Engineer: The target is the MMS19 nucleotide excision repair protein from Mucoromycota.

Target sequence: MLTNCILLLKLFPLLIQSLSLPDPNLKVSTLDTFHMTTADAPQVVVTHVNSLIPAMLNLSKATEANTMKVRIAALRCLSQFPSALRYDVLRPFKTQVLAELAQALDDKKRLVRRHAVDCRAKWLVLNSHI

Starting nanobody, numbered sequentially along the chain: DVQLVESGGGLVQPGGSLRLSCAYSGSISKYFIIDWYRQAPGKERELVAGISVVLGLKADSTNYADSVKGRFTISRDSAKNTVYLQMNSLKPEDTAVYYCNAIVLSGGRISEYWGQGTQVTVSS

Analyst: Every structure and outcome here is a model's prediction, and none comes from an experiment.

Engineer: What does E112Q do in the binder's CDR3?

Analyst: It ranks higher and enters the parent sequence. Glutamate and glutamine both rest against the target's L7, so the contacts don't explain the gain. A neutral amide may be easier than a charge to place beside a leucine.

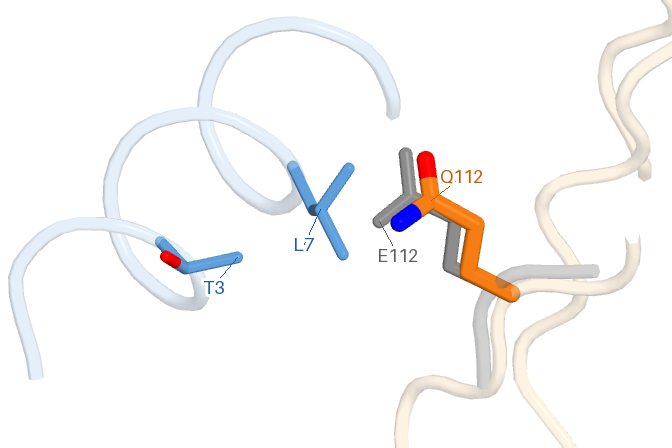
E112Q near target T3 and L7, with the old side chain gray, the new one orange and target residues blue. These views use one predicted model apiece and draw its polar contacts as dashes; the description keeps to bonds found in a majority of the models.

Engineer: And Y31I, in CDR1?

Analyst: The calculation favors it, and it is kept. Tyrosine lies against target L14, L15, S18 and L26, and in the starting design it hydrogen-bonds to S18 and T30. Isoleucine cannot make those bonds and gives up L26, but retains L14, L15 and S18. A compact aliphatic group seems to suit this leucine-rich helical surface.

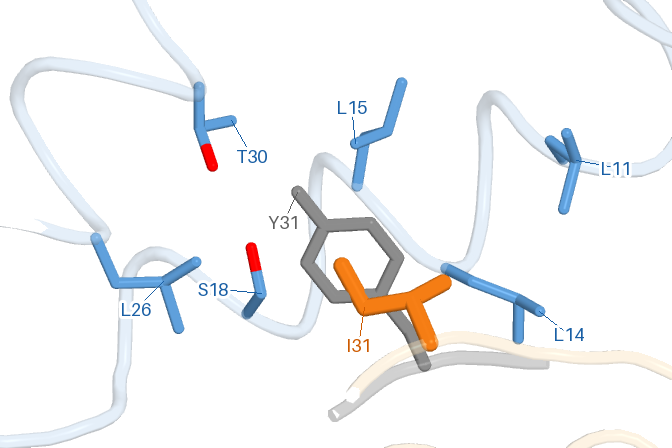
Y31I with target L11, L14, L15, S18, L26 and T30.

Engineer: How about I33P in CDR1 with I103V in CDR3?

Analyst: The pair ranks lower and is dropped. Proline keeps the isoleucine's contacts with target K10, L11 and L14, while the shorter valine holds L7 and L11 but loses K10. Either that loss or proline's constraint on the backbone could be responsible.

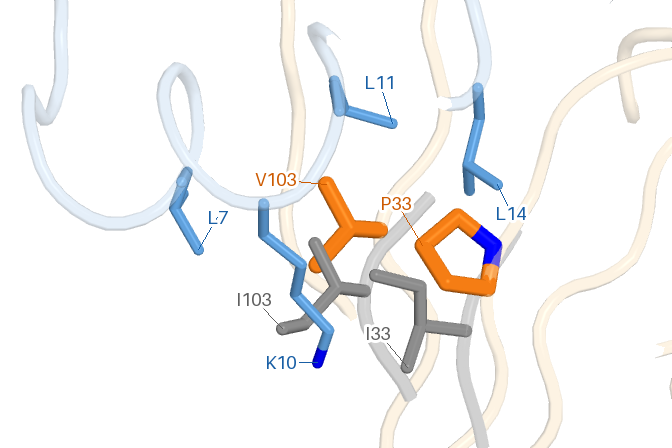
I33P and I103V with target L7, K10, L11 and L14.

Engineer: Take D35Q in CDR1, L55I in CDR2 and I103L together.

Analyst: Predicted binding is weaker, so the parent sequence stands. The binder's salt bridge from D35 to target K10 becomes a hydrogen bond. Leucine at 103 keeps L7 but loses K10 and L11, suggesting that the position of the side chain's branch matters. Residue 55 only grazes target L21 in either form. No single change can be blamed.

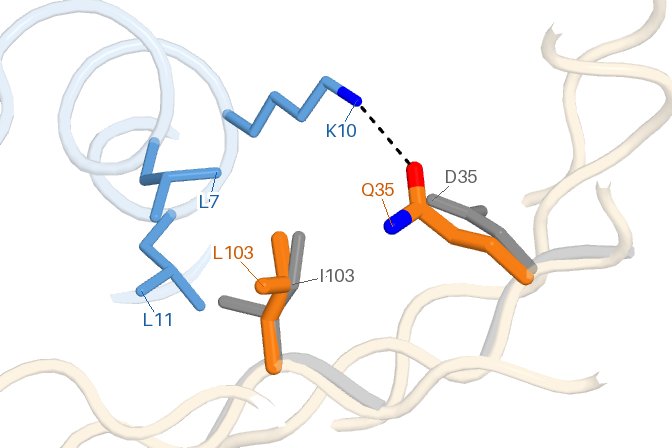
I103L and D35Q with target L7, K10 and L11.

Engineer: What happens with S52P in CDR2 and I110L in CDR3?

Analyst: This variant is disfavored by the calculation. Leucine at 110 covers target L7, L8 and L11 as isoleucine does, but residue 52 leaves L14 and the binder shifts. Its F32 settles against L14, L15 and S18, while I31 loses L14, I33 loses K10, and K30 loses a salt bridge to target D23. The new arrangement apparently does not repay those losses.

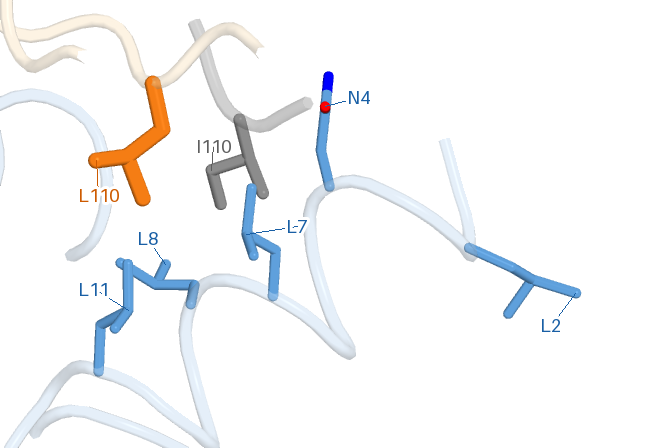
I110L with target L2, N4, L7, L8 and L11.

Engineer: Suppose I33V, I103F and I110V are combined.

Analyst: They are predicted to be severely damaging. Valine at 33 no longer reaches target L14, yet F103 still meets L7, K10 and L11, and V110 still meets L7, L8 and L11. The contacts alone don't explain so large a drop. A bulky ring alongside shortened side chains may fit the helix unevenly.

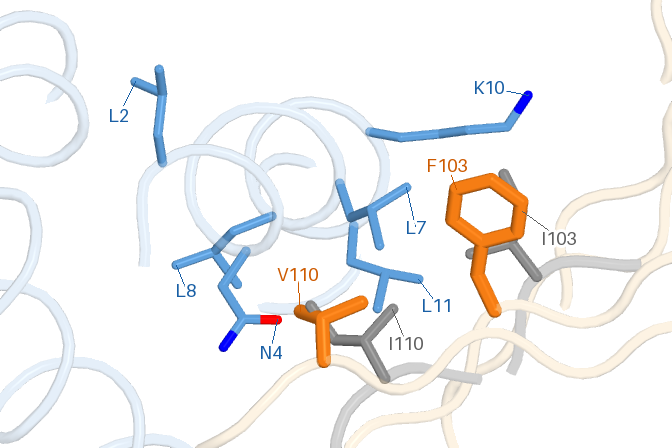
I110V and I103F with target L2, N4, L7, L8, K10 and L11.

Engineer: What about V54M alone, in CDR2?

Analyst: It ranks far lower. Valine sits on target L14 and S18, and methionine extends to Q17 and L21 as well. Elsewhere the binder's I31 gains L26 and its I33 loses L14. Touching more of the target is no guarantee of a better fit, and a long, flexible chain may disturb packing that a compact one supports.

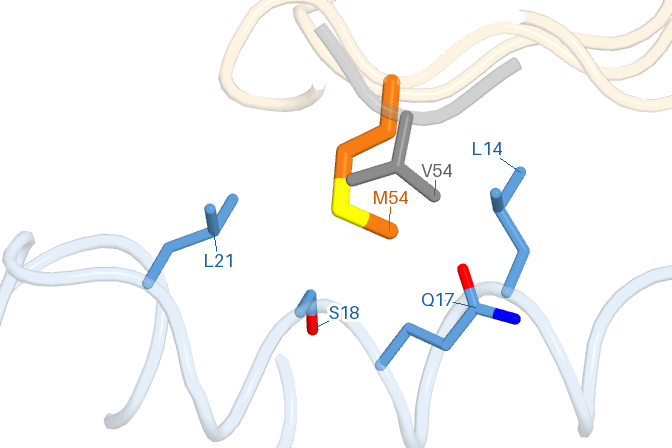
V54M with target L14, Q17, S18 and L21.

Engineer: How does D35R fare alongside I103L?

Analyst: It is strongly disfavored. The model cannot place this binder reliably, so there are no new contacts to read. Arginine replaces the acidic partner of target K10 with a positive charge, making repulsion a plausible cause, although I103L may contribute.

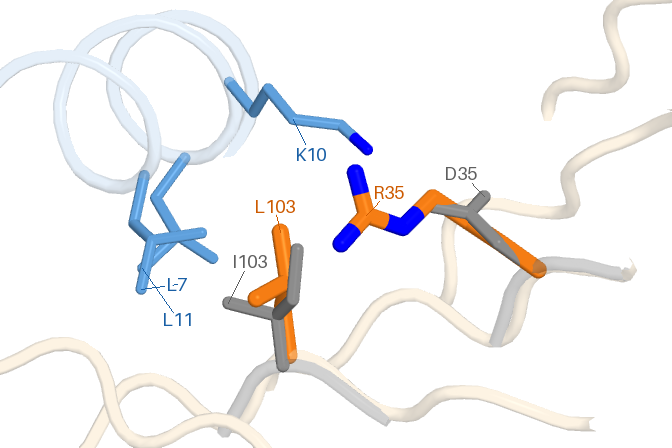
I103L and D35R, laid onto the parent sequence's pose, with target L7, K10 and L11.

Engineer: What do G108H and I110T do in CDR3?

Analyst: They are predicted to be advantageous, and both join the parent sequence. Glycine has no stable contact, whereas histidine lies against target S29, D32 and M36 and hydrogen-bonds to T33. Threonine, branched like isoleucine, retains L7, L8 and L11, though the binder's I103 loses K10. Histidine's reach onto a more polar helical patch is the likeliest explanation, but the pair cannot be separated.

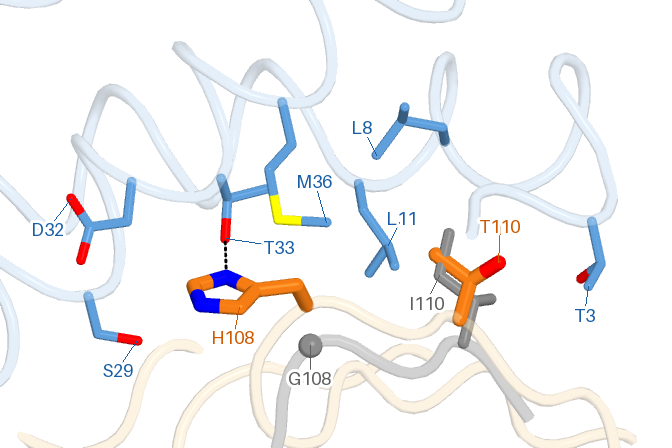
I110T and G108H with target T3, L8, L11, S29, D32, T33 and M36.

Engineer: And S52P by itself on this background?

Analyst: Predicted binding is weaker, and serine stays. Proline keeps target L14 this time, and the binder's I103 regains K10, but H108 loses both D32 and its hydrogen bond to T33. Restricting the CDR2 backbone may subtly alter how the whole binder sits.

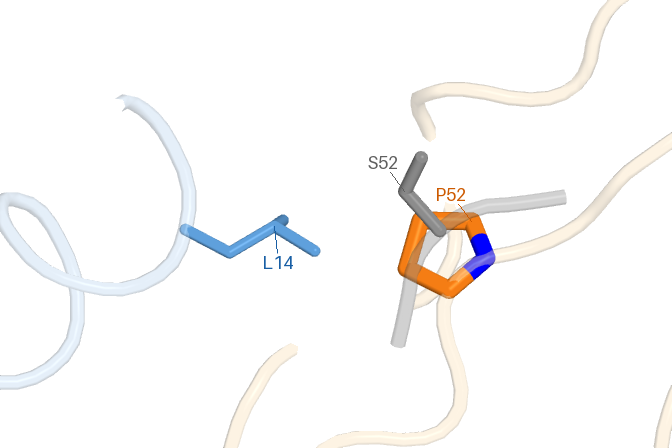
S52P with target L14.

Engineer: Consider F32Y and I33V in CDR1, plus V54L.

Analyst: The combination ranks lower. Residue 32 stays marginal, brushing target L14 and now L11. Valine at 33 only skims K10, L11 and L14, where isoleucine packs against them. Leucine at 54 trades L14 for Q17 and L21 while keeping S18. Although the binder's I103 picks up K10, the looser hold around L14 may outweigh it.

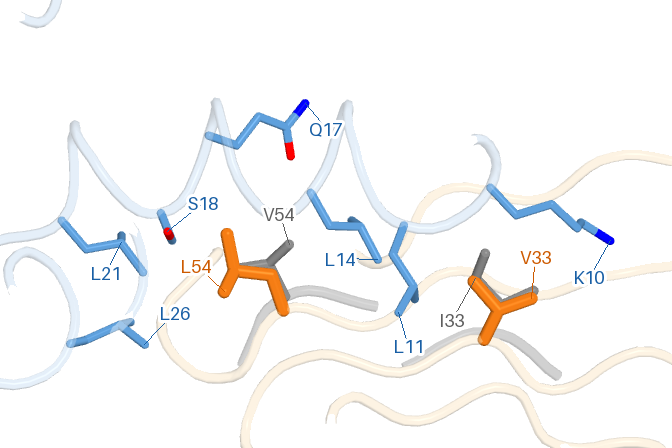
V54L and I33V with target K10, L11, L14, Q17, S18, L21 and L26.

Engineer: What is the effect of G56S in CDR2?

Analyst: The calculation disfavors it. Both residues make only glancing contact with target L21, so the interface offers no explanation. Glycine may allow a loop shape that is harder to adopt with a side chain.

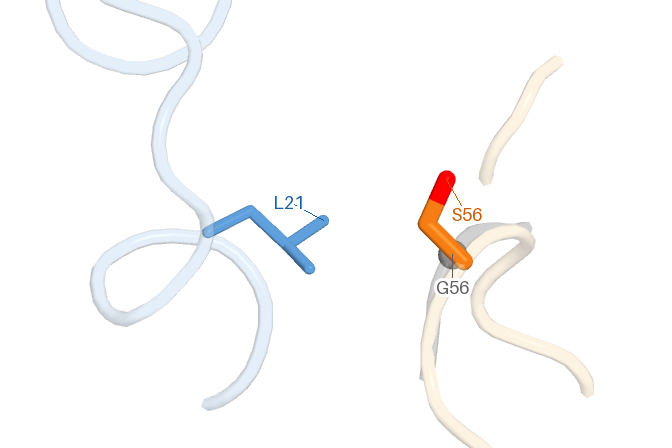
G56S with target L21.

Engineer: How about G56L with its neighbor L57F?

Analyst: Predicted binding is much weaker. Leucine at 56 remains at the fringe of target L21, while phenylalanine at 57 keeps L21 and adds Q17. Losing the glycine could again strain the loop, or the ring could be too bulky here.

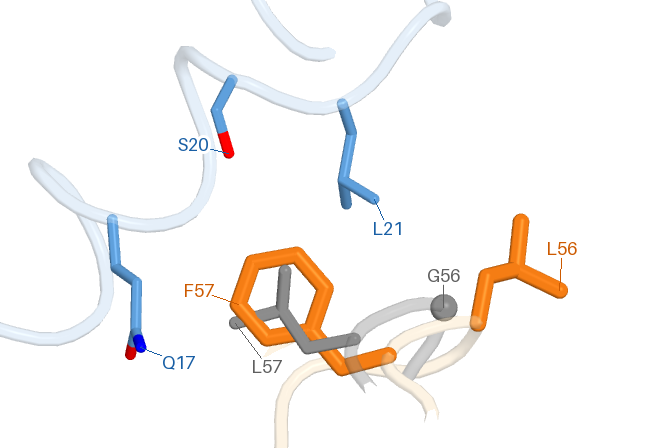
L57F and G56L with target Q17, S20 and L21.

Engineer: What comes of K30S in CDR1 with V104T and S106R in CDR3?

Analyst: This variant ranks higher and becomes the parent sequence. Serine gives up the lysine's salt bridge to target D23 and just brushes L26. Residue 104 has only a light contact with L11 before and after, and residue 106 has no lasting contact. The gain is unexplained by these contacts, but the D23 bridge appears dispensable.

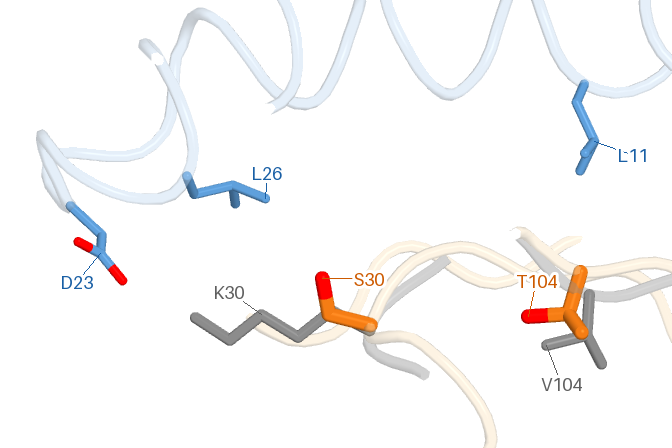
K30S and V104T with target L11, D23 and L26.

Engineer: Take V53I and G56N in CDR2, with R109Y in CDR3.

Analyst: They are predicted to be damaging. Residues 53 and 56 still only graze target L14 and L21, respectively. Arginine at 109 skims N4, whereas tyrosine packs against M1 and M36. Meanwhile the binder's I31 exchanges S18 for L11, and H108 loses its packing against T33. The cause is unresolved, though this is another variant lacking the glycine at 56.

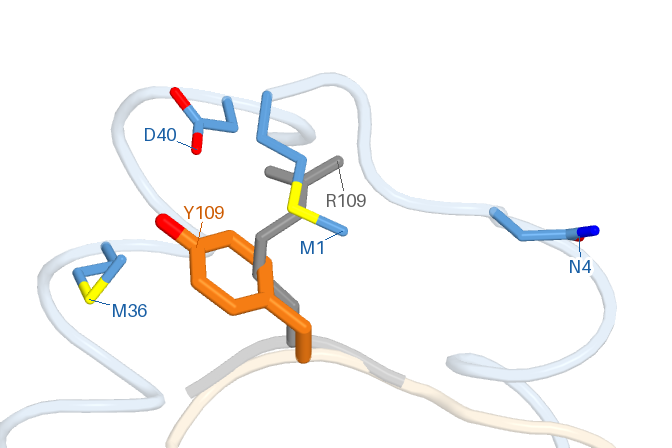
R109Y with target M1, N4, M36 and D40.

Engineer: What does S52R do?

Analyst: It is predicted to be tolerated, ranking about level, and the parent sequence is unchanged. Arginine contacts target L14 as serine does, while the bridge from binder D35 to target K10 disappears. Position 52 seems able to take a large charged residue, and that bridge may not be essential.

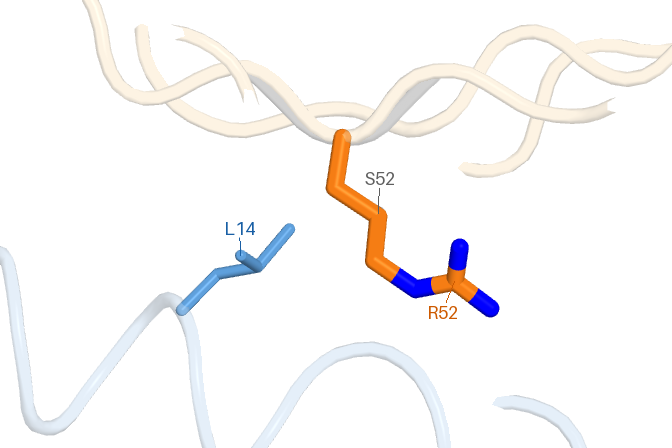
S52R with target L14.

Engineer: And I31V, S52D and T110P together?

Analyst: Predicted binding is stronger, and all three are carried forward. Valine keeps target L14 and L15 but releases S18, and aspartate stays on L14. Proline retains L7 and L8, loses L11, and packs against N4 in place of threonine's hydrogen bond.

Elsewhere the binder's L105 gains T33, and its R109 lies against M36 and forms a salt bridge with D40, while the D35 bridge to K10 is lost. Proline may hold CDR3 in a shape that favors these contacts, but its effect is not isolated.

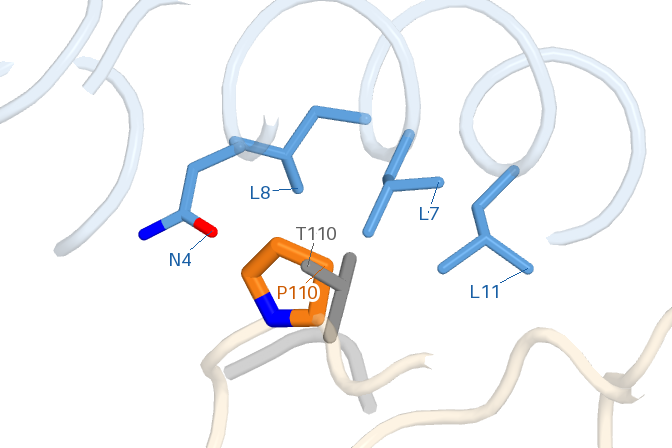
T110P with target N4, L7, L8 and L11.

Engineer: How do S30N, V53T and V54I compare?

Analyst: The calculation is essentially indifferent, so they are not adopted. Asparagine sits more fully against target L26, residue 53 remains marginal to L14, and isoleucine adds Q17 to L14 and S18. The binder's H108 also gains a hydrogen bond to the backbone of S29. Isoleucine shares valine's branching next to the backbone, which may be why it is accommodated here when the methionine and leucine variants rank lower.

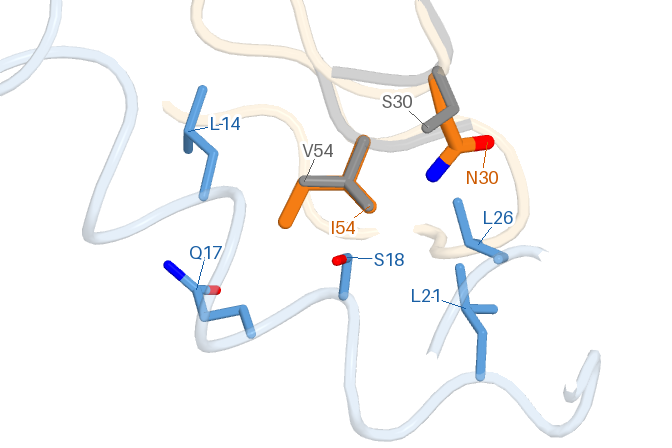
V54I and S30N with target L14, Q17, S18, L21 and L26.

Engineer: Which design is best overall?

Analyst: The one carrying K30S, Y31V, S52D, V104T, S106R, G108H, I110P and E112Q relative to the start. It ranks far above the starting nanobody, and its interface is predicted with confidence.

Final sequence: DVQLVESGGGLVQPGGSLRLSCAYSGSISSVFIIDWYRQAPGKERELVAGIDVVLGLKADSTNYADSVKGRFTISRDSAKNTVYLQMNSLKPEDTAVYYCNAITLRGHRPSQYWGQGTQVTVSS

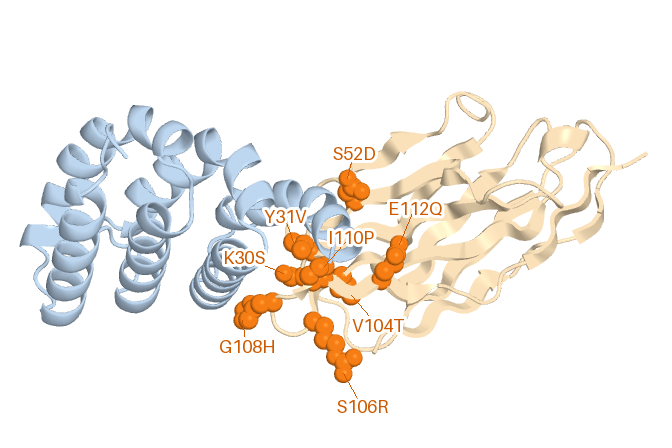
The whole final complex, with the target pale blue, the binder pale orange and side chains that differ from the start as orange spheres.

Engineer: What does this target want from a binder?

Analyst: The predictions favor compact aliphatic side chains along the target's helical leucines, L7, L8, L11, L14 and L15. The binder's V31, I33, V54, I103, L105 and P110 cover that surface, with L57 on the loop residue L21, neutral Q112 beside L7 and D52 against L14. On the more polar patch, they favor H108 hydrogen-bonding to target T33 and R109 pairing with D40, both also resting on M36. Several of these residues arrive in groups, so their individual value is uncertain.

The predictions argue against methionine at binder position 54, proline at 52 and replacing G56. With less certainty, they also disfavor replacing I33 or I103, or putting a positive charge at 35 near target K10. The salt bridges to target K10 and D23 appear expendable, and extra bulk or reach does not reliably help.